Q: What is the target?

A: It is a protein containing the DNA-binding domain of methylated-DNA-[protein]-cysteine S-methyltransferase, a DNA repair enzyme. The site combines helices and neighboring loops, and the binder is a nanobody.

Q: These are the starting sequences, each numbered sequentially, with no antibody scheme.

Target: MTFAEKVYQVVKSIPQGEIMTYRAVAKLAHSPRAFRAVGNVLNKNRDPQIPCHRVIRSDGRLGGYNGGVDKKRFLLKQEGVKI

Nanobody: QVQLQESGGGLVQAGGSLRLSCAASGNTSNVVIYGWYRQAPGKERELVASITHVGLTNYADSVKGRFTISRDNAKNTVYLQMNSLKPEDTAVYYCAAEDRGGGDYSYFEGHWKEYWGQGTQVTVSS

Computed backbone of the complex, before any changes:
Amino acid sequence: MTFAEKVYQVVKSIPQGEIMTYRAVAKLAHSPRAFRAVGNVLNKNRDPQIPCHRVIRSDGRLGGYNGGVDKKRFLLKQEGVKI
Amino acid sequence: QVQLQESGGGLVQAGGSLRLSCAASGNTSNVVIYGWYRQAPGKERELVASITHVGLTNYADSVKGRFTISRDNAKNTVYLQMNSLKPEDTAVYYCAAEDRGGGDYSYFEGHWKEYWGQGTQVTVSS
Repeated sequence: MTFAEKVYQVVKSIPQGEIMTYRAVAKLAHSPRAFRAVGNVLNKNRDPQIPCHRVIRSDGRLGGYNGGVDKKRFLLKQEGVKI
Repeated sequence: QVQLQESGGGLVQAGGSLRLSCAASGNTSNVVIYGWYRQAPGKERELVASITHVGLTNYADSVKGRFTISRDNAKNTVYLQMNSLKPEDTAVYYCAAEDRGGGDYSYFEGHWKEYWGQGTQVTVSS
């Protein structure tokens, strides 16, 4: 499997109302140092079945999102995530 | 809250095979990684193989092609199939689990909890 495919598999596993960090996703994709590359993979994603909005920074800040940070915050609040 | 019990260790001749089992109990719903580690006398504990909750596997270079990690979700059991065993594989083998837990920010990897089994001895004679 490619790195991108592993990242999508991990992110797809994040339930509604839950989050992971880019570092956690990188660790679960067996490339624990590659957390910036996780961000690049998710920024290229166009599949709405992959919940990229559920991945945030380890410091608790939201990070980037294809629809912008305001959209990401809205989706997370709809799902009951405290941000 | 996760308990791990290894079994299947023992004495085996070089070139032989052994299958280790790790039975997980308690609340395992938030476990994201299971791993097998080993520690030989006088050496540091090292990762042998791991499997994530989505089925992604990783192996130490020294065991690739000889060992296979697998998981039976119905039995909450993780296996390590060890083939073509060498005397250098002699060690205490530990099962470990990383549990993300519940609650706010529990999914941050810095807050994940590790649980360990008691270990099972594998001895490979020449």

Where do they meet?

A: The nanobody's CDR1 lies against target Lys27 and Leu28. CDR2 reaches from Met1 to Ser13 and over to Leu28 and His30, while CDR3 covers much of the stretch from Glu18 to Leu28, plus Ser58 and Lys82. Every structure and binding outcome here is computed, and none is measured. Each round alters the template, meaning the best design so far.

Q: What happens with tryptophan 112 to arginine, in CDR3?

A: Predicted affinity falls sharply. Trp112 rests on target Ala24, Lys27 and Leu28, and the variant has no reliable pose. Arginine probably cannot replace that broad ring, and it brings positive charge near Lys27.

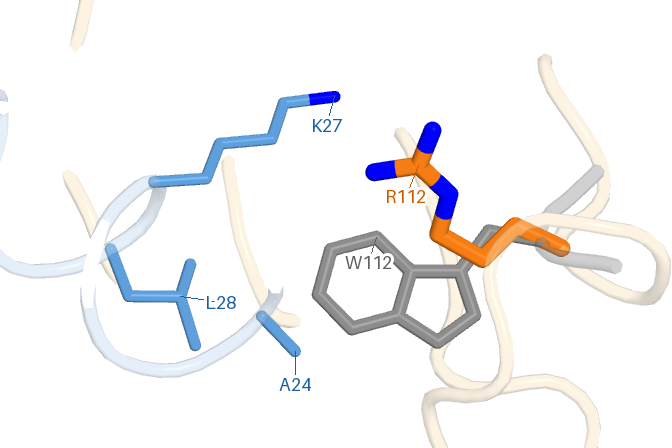
Tryptophan 112 to arginine, with the old side chain gray, the new one orange, and target Ala24, Lys27 and Leu28 blue. Throughout, dashed lines are the polar contacts of just the one model drawn; only those that persist from model to model count as bonds in the text.

Q: And valine 54 to serine, in CDR2?

A: It ranks far lower, and the template stands. Val54 only grazes target Gln9, Val10 and Ser13, yet with serine the complex is uncertain. Such light contacts do not explain so large a drop.

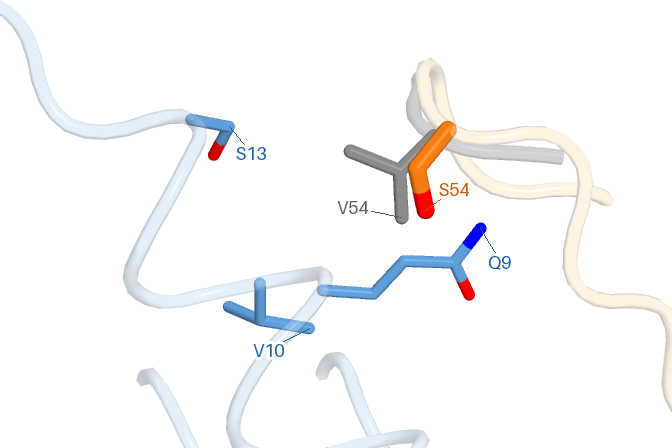
Valine 54 to serine, overlaid on the earlier pose, beside target Gln9, Val10 and Ser13.

Q: What about leucine 56 to glutamate in CDR2, with aspartate 104 to arginine in CDR3?

A: The calculation strongly disfavors the pair. Leu56 lies against target Met1, Lys6 and Gln9 and makes a backbone hydrogen bond to His30, while Asp104 forms a salt bridge with Lys82. No dependable pose remains. Lost nonpolar packing or the reversed charge could each be responsible.

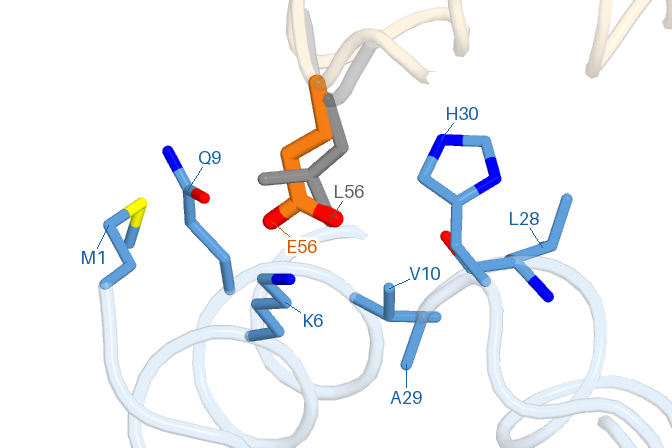
Leucine 56 to glutamate, overlaid on the earlier pose, near target Met1, Lys6, Gln9 and His30.

Q: How does glutamate 109 to glutamine, in CDR3, fare?

A: It is predicted to bind worse. Glu109 hydrogen-bonds to target Thr21 and sits against Arg23 and Ala24, whereas the variant cannot be placed with confidence. Glutamine keeps the size but loses the charge, suggesting that an acid suits this spot beside Arg23.

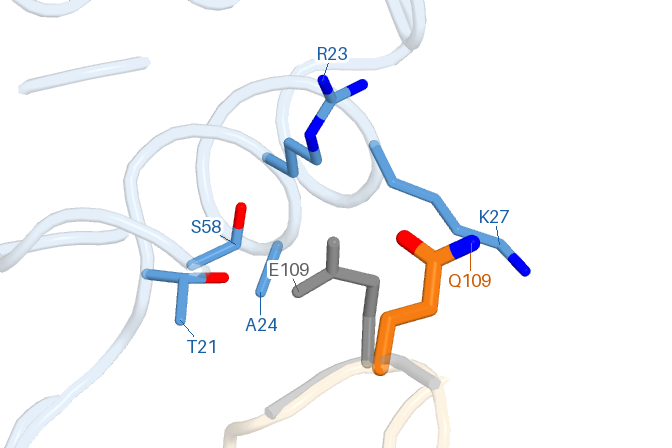
Glutamate 109 to glutamine, near target Thr21, Arg23 and Ala24.

Q: Next is valine 32 to phenylalanine in CDR1, with arginine 100 to lysine in CDR3.

A: This scores below the template. Val32 touches target Leu28 and Arg100 forms a salt bridge with Glu18, but the variant's pose is unresolved. The ring may crowd the helix, or the shorter lysine may pair less well; the two effects cannot be separated.

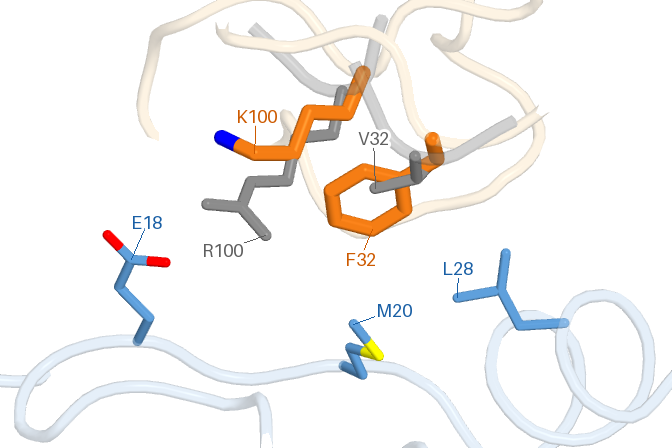
Valine 32 to phenylalanine and arginine 100 to lysine, with target Glu18, Met20 and Leu28.

Q: What does valine 54 to glutamate do?

A: Predicted affinity drops steeply. Valine's light touch on target Gln9, Val10 and Ser13 gives way to an uncertain complex. Serine and glutamate differ in size and charge, so the shared problem may be losing a compact nonpolar side chain.

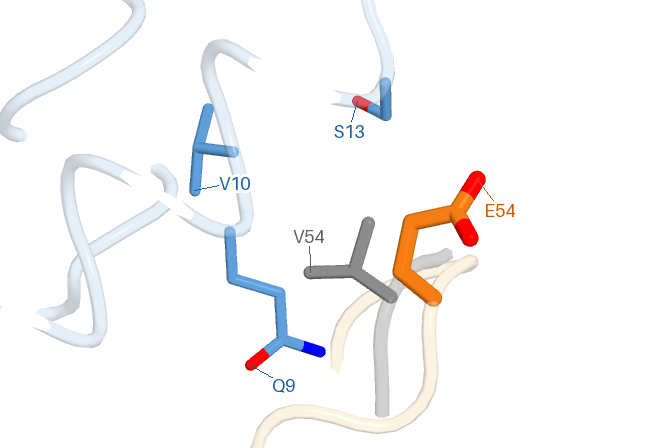
Valine 54 to glutamate, beside target Gln9, Val10 and Ser13.

Q: And tyrosine 107 to leucine, in CDR3?

A: It ranks about level, so the template keeps tyrosine. Leucine preserves the contact with target Ile19 and adds Ile56, but the nanobody's Phe108 comes away from Thr21 and Ser58. The gain and loss may cancel.

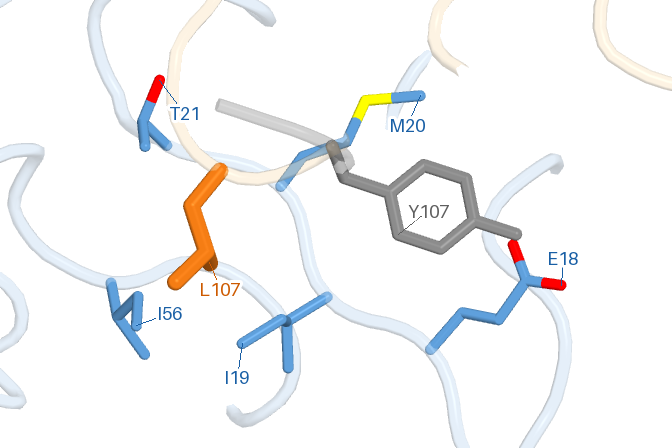
Tyrosine 107 to leucine, near target Ile19, Thr21 and Ile56.

Q: What about arginine 100 to histidine with tyrosine 105 to leucine, both in CDR3?

A: Together they rank lower. In the template, Arg100 pairs with target Glu18 and Tyr105 just brushes Lys82; the variant has no trustworthy pose. A short, mostly neutral histidine would struggle to keep the salt bridge, though the leucine may contribute too.

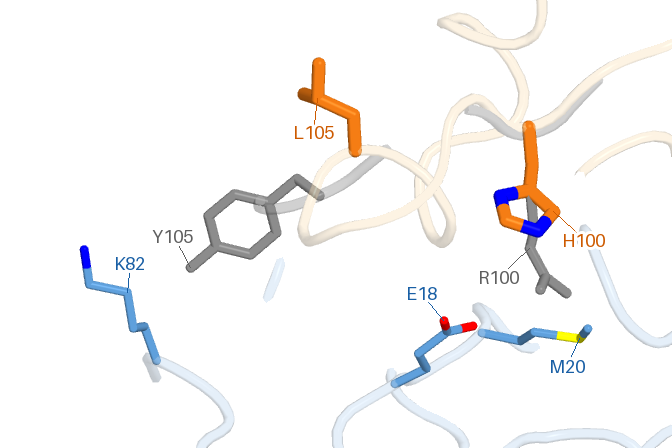
Arginine 100 to histidine and tyrosine 105 to leucine, with target Glu18, Met20 and Lys82.

Q: How does asparagine 58 to lysine, in CDR2, compare?

A: It is predicted to bind better and becomes the template. Both side chains lie against target His30, and the nanobody's Tyr107 now also reaches Ile56. Lysine's longer chain may sit better along the histidine ring, but the contacts offer only a partial explanation.

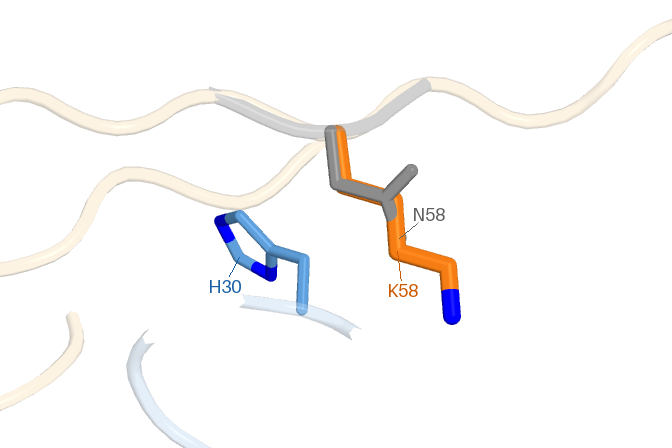
Asparagine 58 to lysine, beside target His30.

Q: What follows from arginine 100 to leucine with tyrosine 107 to lysine?

A: The pair scores far below the template. There, Arg100 pairs with target Glu18, hydrogen-bonds to the Ile19 backbone and touches Met20, while Tyr107 covers Ile19, Met20, Thr21 and Ile56. Neither replacement holds a stable contact, and the nanobody's Glu109 loses Thr21 and Ala24. Removing the salt bridge while putting charge on a largely nonpolar patch plausibly unseats CDR3.

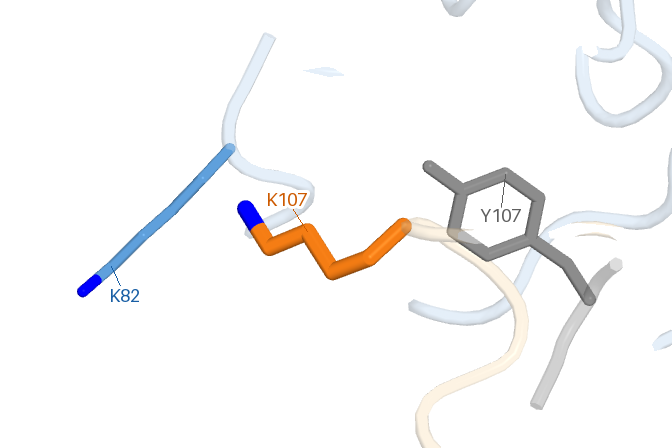
Tyrosine 107 to lysine, with the old binder overlaid on the new pose and target Lys82 drawn.

Q: And histidine 53 to threonine with valine 54 to threonine, in CDR2?

A: These rank much lower. In the template, His53 touches and hydrogen-bonds to target Ser13, and Val54 rests on Gln9, with a backbone hydrogen bond to it. The variant's placement is unreliable. Threonine may be too short at 53 or too polar at 54, and neither is isolated.

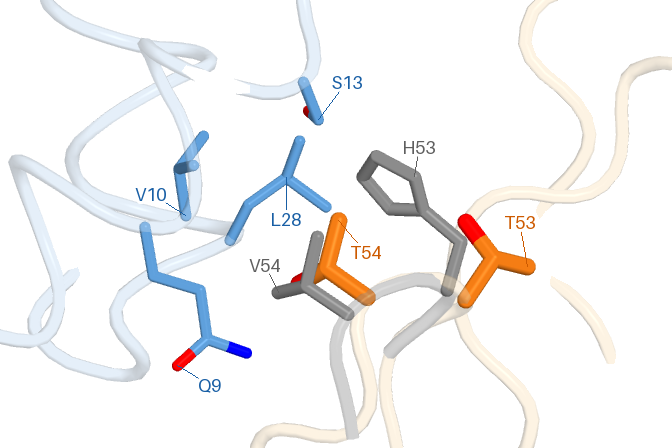
Histidine 53 to threonine and valine 54 to threonine, near target Gln9, Val10, Ser13 and Leu28.

Q: What about threonine 52 to valine in CDR2, with tyrosine 107 to tryptophan?

A: Predicted affinity rises, and both substitutions enter the template. Val52 keeps threonine's contact with target Leu28 and adds His30. Trp107 retains Ile19 and Met20, trades Thr21 and Ile56 for Glu18 and Leu28, and hydrogen-bonds to Glu18.

Elsewhere on the nanobody, His53 shifts its packing from Ser13 to Leu28, Leu56 gains contact with Met1 and Phe108 with Ile19, while Arg100 loses Ile19 and Met20. Fuller nonpolar cover around Leu28 may be the benefit, but neither substitution can be credited alone.

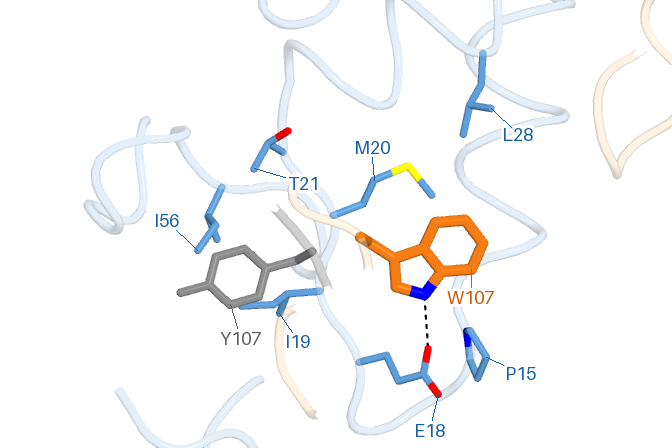
Tyrosine 107 to tryptophan, among target Glu18, Ile19, Met20 and Leu28.

Q: How does valine 54 to alanine fare?

A: The calculation disfavors it heavily. Alanine keeps both the packing and the backbone hydrogen bond with target Gln9, yet the nanobody's Trp107 loses Leu28. The local contacts do not account for the drop. Taken with the other replacements, it suggests that valine's branched, nonpolar shape helps position the loop.

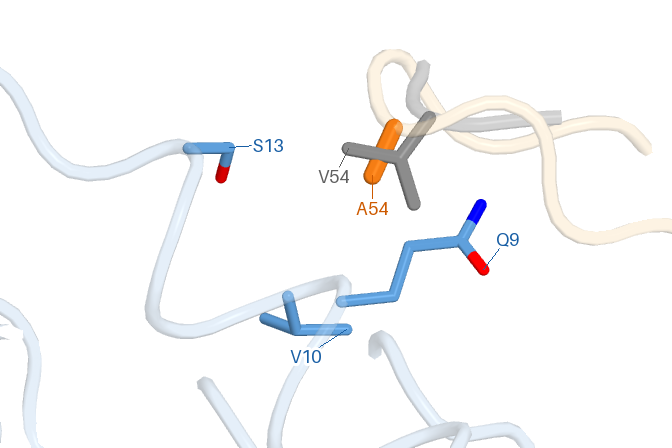
Valine 54 to alanine, beside target Gln9, Val10 and Ser13.

Q: And leucine 56 to serine?

A: That is predicted to bind much worse. Serine keeps the backbone hydrogen bond to target His30 and adds another bond there, and the nanobody's Ser50 and Lys58 also gain hydrogen bonds to His30. However, the packing on Met1, Lys6 and Gln9 disappears. The new polar bonds apparently cannot make up for leucine's nonpolar surface.

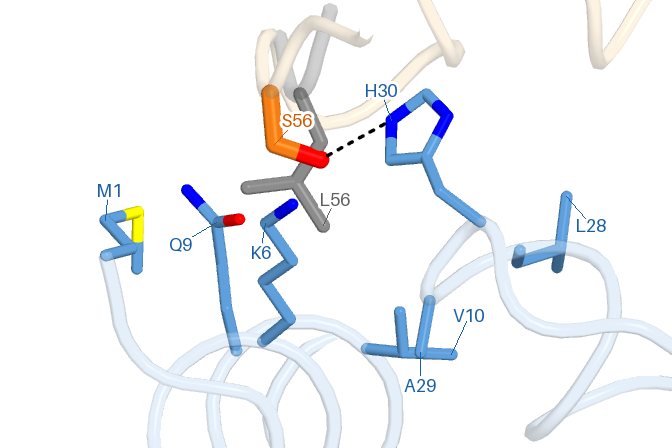
Leucine 56 to serine, near target Met1, Lys6, Gln9 and His30.

Q: What does aspartate 104 to proline do?

A: It ranks higher and is carried forward. In the current template Asp104 no longer pairs with target Lys82 and merely skims Ile19, as does proline. The contacts leave the gain unexplained, though proline might stiffen CDR3 in a useful shape.

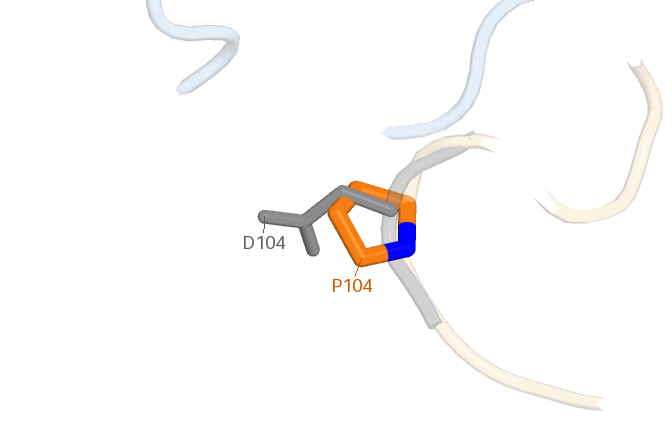
Aspartate 104 to proline, with no target residue close enough to draw.

Q: What about valine 32 to serine?

A: Predicted affinity falls. Serine scarcely reaches target Leu28, where valine sits snugly. The nanobody's Trp107 also loses Leu28, and its Phe108 loses target Ile56, so valine probably supports a wider nonpolar cluster.

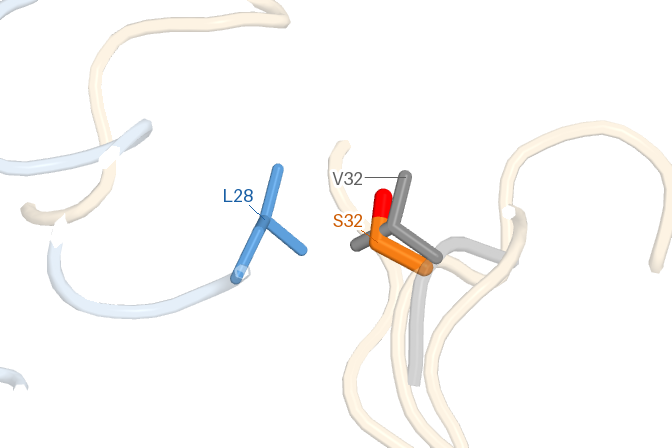
Valine 32 to serine, beside target Leu28.

Q: And threonine 57 to leucine, in CDR2?

A: It scores below the template. Both residues make only glancing contact with target His30, so the interface gives no clear reason. Threonine may simply suit the local backbone better.

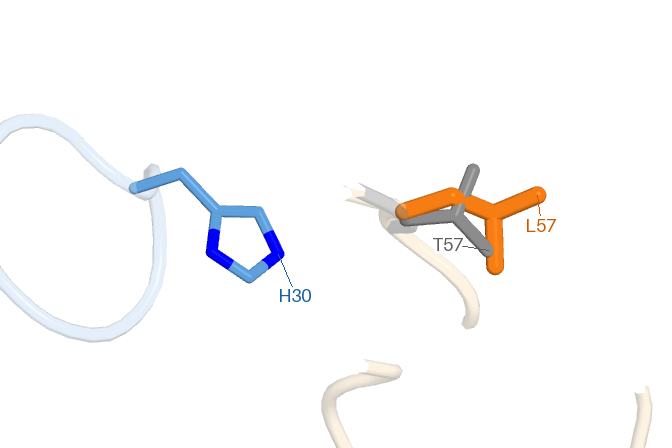
Threonine 57 to leucine, near target His30.

Q: How does glutamate 98 to isoleucine, in CDR3, compare?

A: It is disfavored by the calculation. Glu98 forms a salt bridge with target Lys27, whereas isoleucine finds no lasting contact. Losing that charge pair is the likely cost.

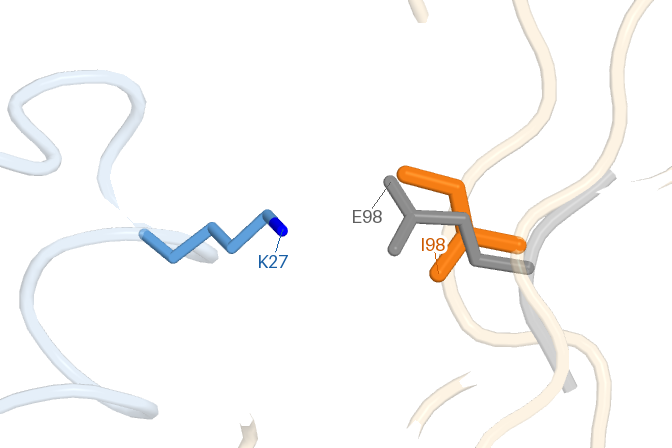
Glutamate 98 to isoleucine, beside target Lys27.

Q: Which design is best overall?

A: The one carrying threonine 52 to valine, asparagine 58 to lysine, aspartate 104 to proline and tyrosine 107 to tryptophan. It ranks far above the start, with a confidently predicted interface.

Final nanobody: QVQLQESGGGLVQAGGSLRLSCAASGNTSNVVIYGWYRQAPGKERELVASIVHVGLTKYADSVKGRFTISRDNAKNTVYLQMNSLKPEDTAVYYCAAEDRGGGPYSWFEGHWKEYWGQGTQVTVSS

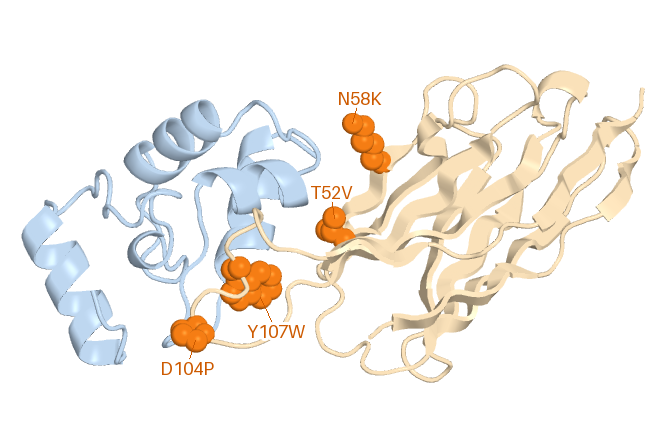
The whole final complex, with the target pale blue, the binder pale orange and the side chains that differ from the start as orange spheres.

Q: What does this target want from a binder?

A: The predictions favor nonpolar and aromatic cover around target Leu28, supplied by the nanobody's Val32, Ile33, Val52, His53, Trp107 and Trp112, although Val52 and Trp107 are supported only as a pair. Trp107 and Phe108 extend that cover over target Ile19. In CDR2, they favor valine at 54 against target Gln9, leucine at 56 against Met1, Lys6 and Gln9, and lysine at 58 beside His30. In CDR3, they favor glutamates at 98 and 109, near target Lys27 and Arg23, and proline at 104.

They disfavor smaller or polar residues at 54, serine at 32 or 56, arginine at 112, leucine at 57 and neutralizing either glutamate. Every design replacing Arg100 ranks lower, but each carries a second substitution, so its own role stays uncertain. Even a lightly touching residue can matter here, and extra hydrogen bonds are not predicted to repay lost packing.